Biochemist: How does a binder grip a surface that mixes a bulky tryptophan with flexible, positively charged side chains? That is the problem posed by this site on an Rrf2 family protein, a putative transcriptional regulator from Chloracidobacterium.

The target sequence is: MRITAQEEYGLRCLIQLARQPEGQGLTLKQIGEREGISTANAGKILWLLSNAGIVKSARGIKGGYMLARPADQITVSEVISVFEHADLEEHCKNFSGIQEVCVHNTDCGIRPVLQILNETVKQVLSRITLAQLVHHECEVSERLFQIQRPARSSAAMSV

The starting minibinder, 84 residues long, is: VRHGEGLSESERRRERRLLMRVFERIAPRRVEREVDRLERDKLERVRGADGEEVEEAKDEYDDQVEERYLRIGESTDAFEALLQ

Structural biologist: It has to cover nonpolar surface while finding partners for any polar groups it takes out of water. All structures and binding changes here are computed predictions, not measurements. Each variant is built on and compared with the reference, meaning the best design so far.

Biochemist: What do the binder substitutions Tyr69Phe and Glu74Asp do together?

Structural biologist: They are predicted to weaken binding greatly. Both sit in the binder's second helix, where Tyr69 rests against the target's Leu28, Gly43, Lys44 and Trp47, and Glu74 forms a salt bridge with target Arg59. With the hydroxyl gone and the acid shortened, the binder has no reliable placement. Either change could be responsible.

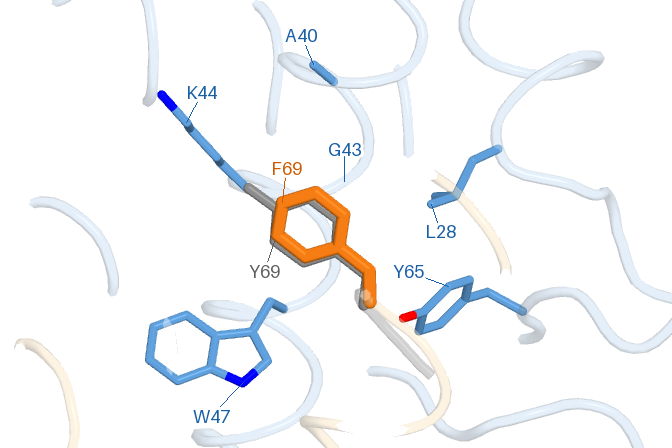
Tyr69Phe, with the old side chain gray, the new one orange, and target residues including Leu28, Lys44 and Trp47 blue. Throughout, dashed lines are the polar contacts of just the one model drawn; the text goes by what most predictions agree on, which may be fewer bonds.

Biochemist: And Asp59Gln with Tyr69Ile?

Structural biologist: That variant scores far below the reference. Gln lacks the charge with which binder Asp59 pairs with target Lys29, and Ile lacks tyrosine's ring and reach. No convincing complex emerges, and the two effects cannot be separated.

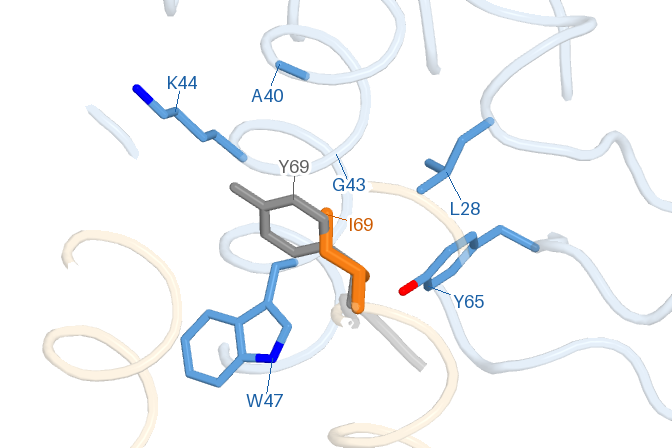
Tyr69Ile beside target Leu28, Gly43, Lys44 and Trp47.

Biochemist: What about Glu24Gly with Thr76Gln?

Structural biologist: The modelled interface improves, and this becomes the reference. Binder Thr76 only grazes target Trp47 and Asn51, whereas the longer Gln lies against the tryptophan and hydrogen-bonds to Asn51. Position 24, in the first helix, makes only light contact before and after. Gln76 offers the clearer explanation, but neither substitution is tested alone.

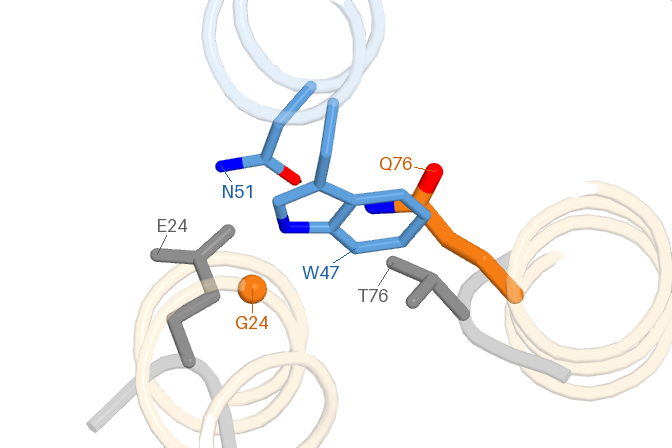
Thr76Gln and Glu24Gly with target Trp47 and Asn51.

Biochemist: How does Gly73His fare?

Structural biologist: It is predicted to strengthen binding and is carried forward. Glycine hardly reaches target Trp47, while histidine meets Trp47, Ser57 and Tyr65 and hydrogen-bonds to that tyrosine. Its polar ring plausibly fills vacant space. Elsewhere, binder Glu66 gains a hydrogen bond to the target's Lys29 backbone. The binder also gives up Glu67's salt bridge to Arg59, Asp62's packing against Thr39 and Tyr69's against Lys44.

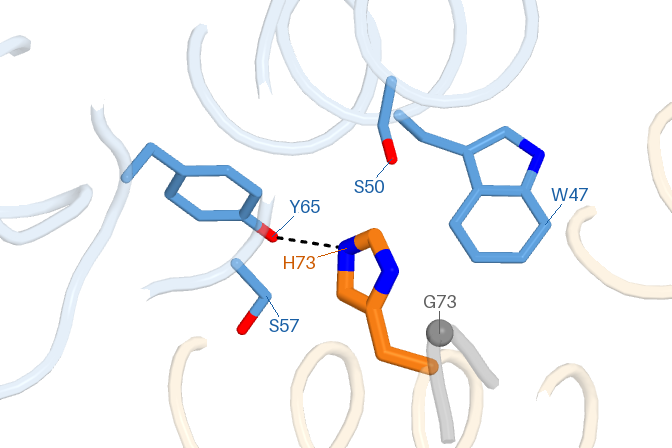
Gly73His among target Trp47, Ser50, Ser57 and Tyr65.

Biochemist: What does Tyr69Phe do on its own?

Structural biologist: The predicted effect is strongly negative. Phe still contacts target Leu28, Gly43 and Trp47, and lies against Lys44, but the reference's hydrogen bond to the Lys44 backbone disappears. The residues differ only by a hydroxyl, which suggests that ring packing cannot replace that polar link.

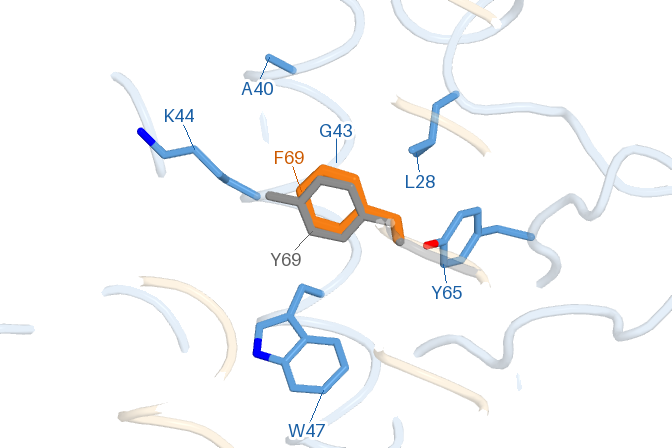
Tyr69Phe with target Leu28, Gly43, Lys44 and Trp47.

Biochemist: And next door, Leu70Phe?

Structural biologist: It scores about level with the reference, which stays. Leu70 just brushes target Ser57, while Phe covers Ser57, Ala58 and Arg59, and binder Glu67 and Glu74 gain salt bridges to Arg59. The contacts do not explain why this brings no benefit.

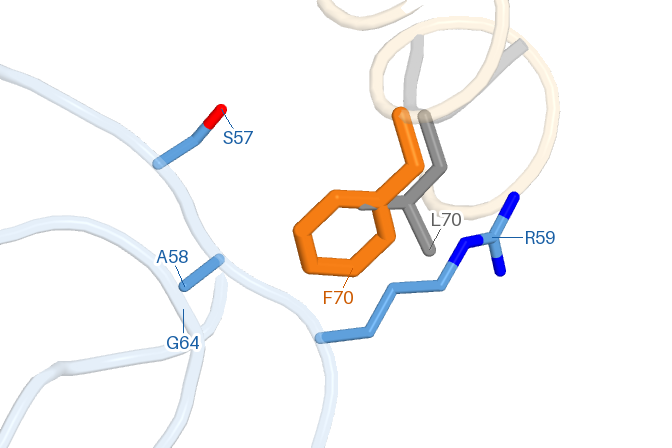
Leu70Phe near target Ser57, Ala58 and Arg59.

Biochemist: What happens with the charge reversal Glu56Arg?

Structural biologist: Predicted binding is essentially unchanged, so it is not kept. Neither side chain at this second-helix position makes lasting contact with the target, which probably explains the indifference.

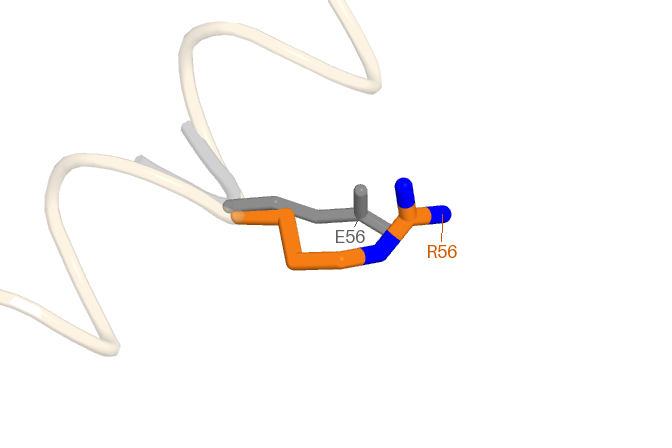
Glu56Arg, with no target residue close enough to be drawn.

Biochemist: And Val35Ile with Ile72Leu?

Structural biologist: This variant scores above the reference and replaces it. Position 35, in the first helix, still only skims target Ala40, and position 72, in the second, still presses against Trp47. Leucine generally suits a helix better and may fit the ring differently, but the unchanged contacts identify neither the cause nor the responsible substitution.

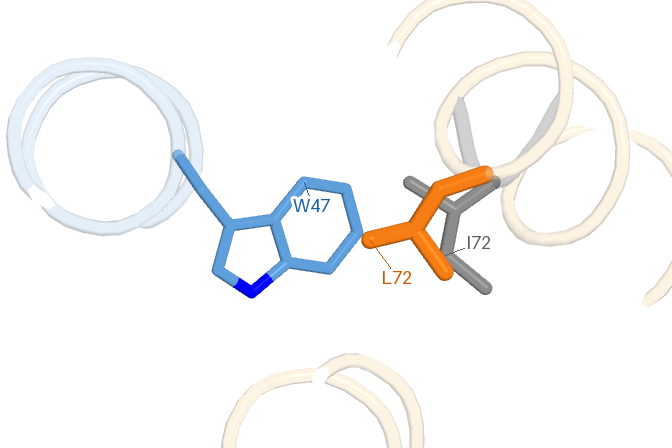
Ile72Leu beside target Trp47.

Biochemist: What does Leu70Ala do?

Structural biologist: The predicted effect is roughly neutral, and Leu stays. In the current reference it leans on target Arg59, while Ala makes no consistent contact. Since both Phe and Ala are tolerated, this position appears to contribute little.

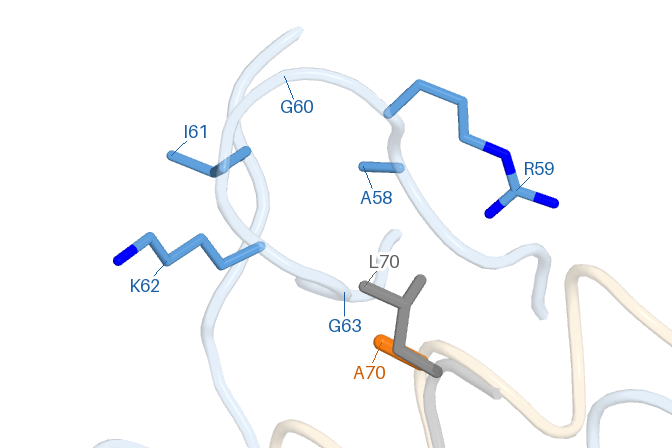
Leu70Ala alongside the target stretch from Ala58 to Gly63.

Biochemist: How about Leu72Phe?

Structural biologist: The modelled interface deteriorates sharply. Leucine sits against target Trp47, but with Phe the binder cannot be placed with confidence. My inference is that the larger, rigid ring does not fit the space beside the tryptophan.

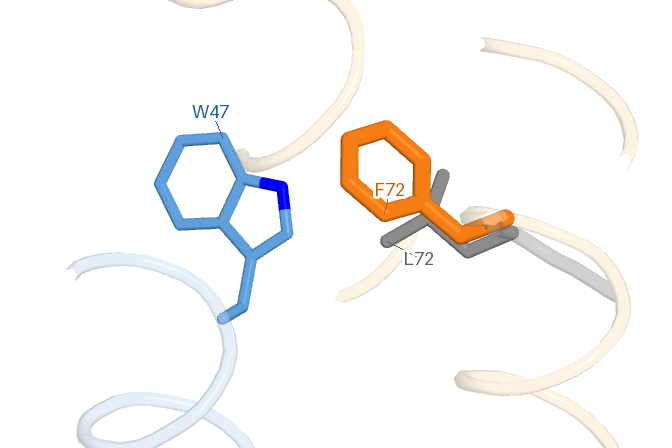
Leu72Phe next to target Trp47.

Biochemist: And Glu66Leu?

Structural biologist: It is predicted to weaken binding greatly. Glu66 lies against target Thr27 and Leu28 and hydrogen-bonds to the backbone of Leu28 and Lys29. Leucine touches target Leu28, Lys62 and Gly63, but its side chain cannot accept hydrogen bonds. A new salt bridge from binder Glu32 to Lys44 and contact from binder Leu70 to Gly63 do not compensate. That stretch of backbone probably needs a polar partner.

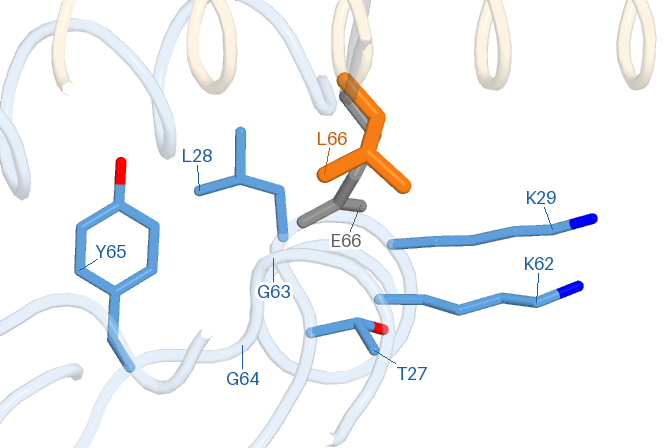
Glu66Leu with target Thr27, Leu28, Lys29, Lys62 and Gly63.

Biochemist: What about Glu32Ile with Asp59Asn?

Structural biologist: The pair scores much like the reference and is not adopted. Ile32 rests on target Lys44 as Glu did, and Asn59 replaces the salt bridge to target Lys29 with a hydrogen bond. These charges seem dispensable when contact persists, though opposing effects could cancel.

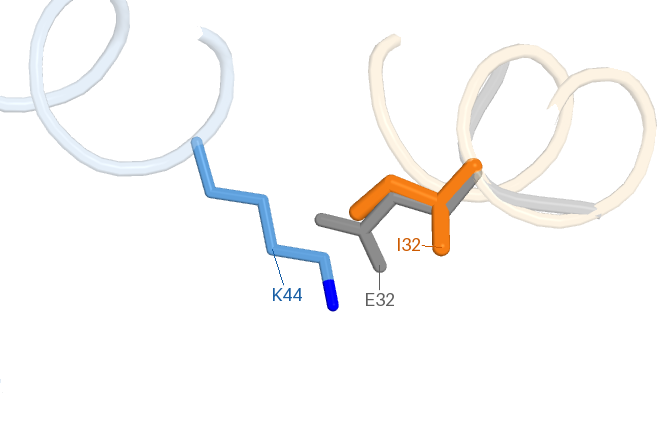
Glu32Ile beside target Lys44.

Biochemist: How do Glu66Arg and Leu72Gln fare?

Structural biologist: Their predicted effect is severely negative, with no dependable binding arrangement. Arg puts a hydrogen-bond donor where Glu accepted bonds from the target backbone, and a positive charge near target Lys29. Gln makes a nonpolar neighbour of Trp47 polar. Either could be costly.

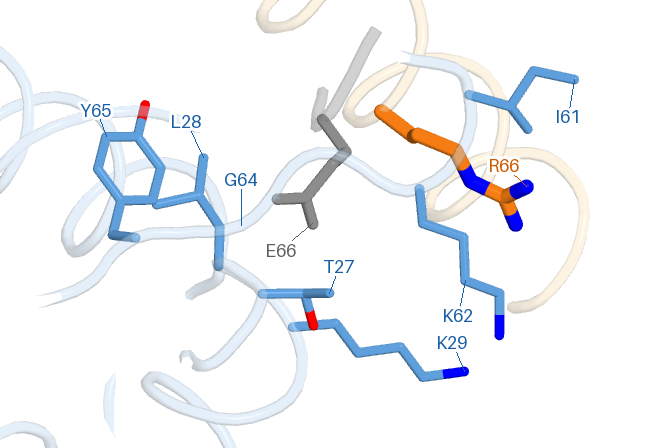
Glu66Arg, with the variant laid onto the earlier design's pose, near target Thr27, Leu28 and Lys29.

Biochemist: And Gly24Tyr with Gln76Tyr?

Structural biologist: That variant scores below the reference. Tyr24 contacts target Trp47, Leu48 and Asn51, but the backbone hydrogen bond that Gly24 now makes to Trp47 is lost. Tyr76 stays against Trp47 and loses the bond to Asn51. The extra packing apparently does not repay the lost bonds, though each substitution's share is unknown.

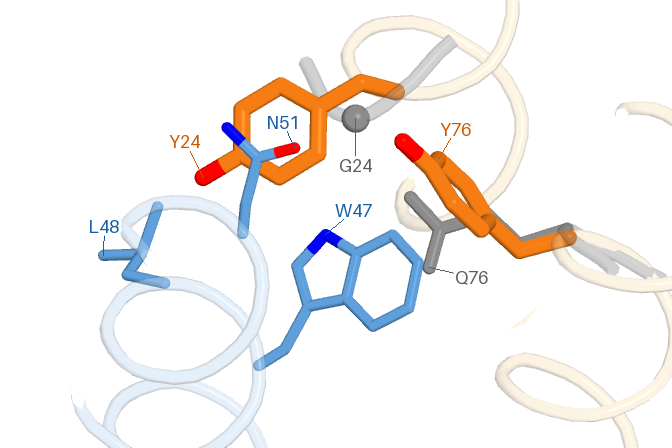
Gly24Tyr and Gln76Tyr with target Trp47, Leu48 and Asn51.

Biochemist: What comes of Glu66Leu with Tyr69Thr?

Structural biologist: The modelled interface deteriorates badly, leaving the binder's position uncertain. Both original residues hydrogen-bond to the target backbone and touch its Leu28. Glu66Leu is already damaging alone, so threonine's role is unclear, although its hydroxyl is unlikely to reach as far as tyrosine's.

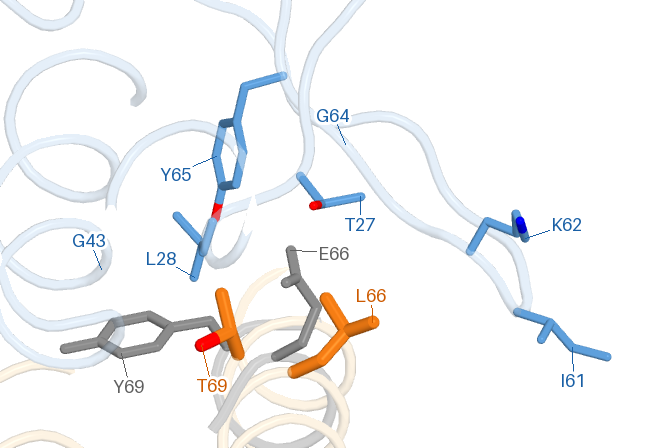
Tyr69Thr and Glu66Leu, with the variant laid onto the earlier design's pose, near target Thr27, Leu28, Gly43 and Trp47.

Biochemist: And Leu72Ser with Glu74Gln?

Structural biologist: They are predicted to weaken binding greatly, and no trustworthy complex results. Small, polar serine would cover less of target Trp47 than leucine does. Glu74 only grazes target Arg59 in this reference, which makes Leu72Ser the likelier cause, without proving it.

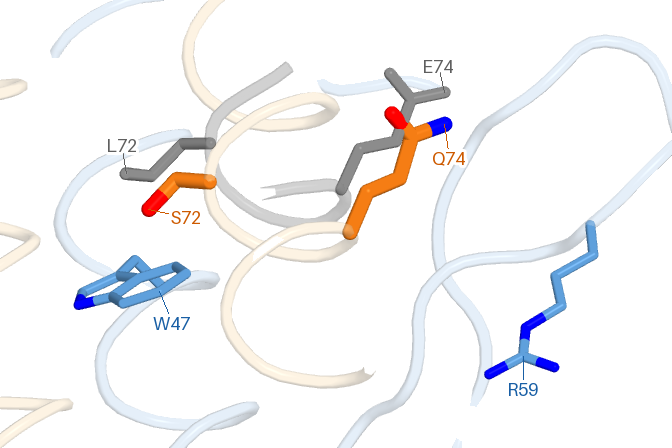
Leu72Ser and Glu74Gln with target Trp47 and Arg59.

Biochemist: Which design comes out best overall?

Structural biologist: The one carrying Glu24Gly, Val35Ile, Ile72Leu, Gly73His and Thr76Gln. It scores far above the starting design, and its interface is predicted with confidence.

Its sequence is: VRHGEGLSESERRRERRLLMRVFGRIAPRRVEREIDRLERDKLERVRGADGEEVEEAKDEYDDQVEERYLRLHESQDAFEALLQ

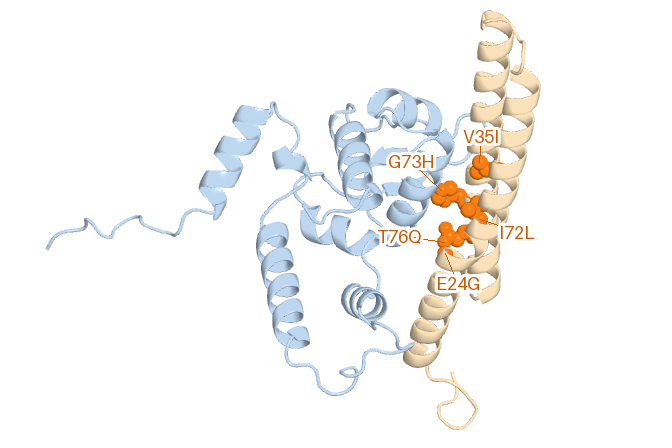
The whole final complex, with the target pale blue, the binder pale orange and the side chains that differ from the start as orange spheres.

Biochemist: So what does this target want from a binder?

Structural biologist: The predictions favor a helix that hydrogen-bonds to the target backbone while surrounding Trp47. That means an acceptor such as Glu at binder position 66, facing target Leu28 and Lys29, and Tyr at 69, with its hydroxyl, reaching Lys44. Around Trp47 they favor aliphatic Leu72 and a polar ring, His73, that also bonds to target Tyr65. Gln76, bonding to target Asn51, is favored in combination with tiny Gly24.

Binder positions 56 and 70 look permissive, as do 32 and 59 when changed together with their contacts preserved. The predictions argue against removing the polar groups at 66 or 69, placing Phe at 72, or putting tyrosines at both 24 and 76. Polar residues at 72 also look unfavorable, though they appear only in paired substitutions.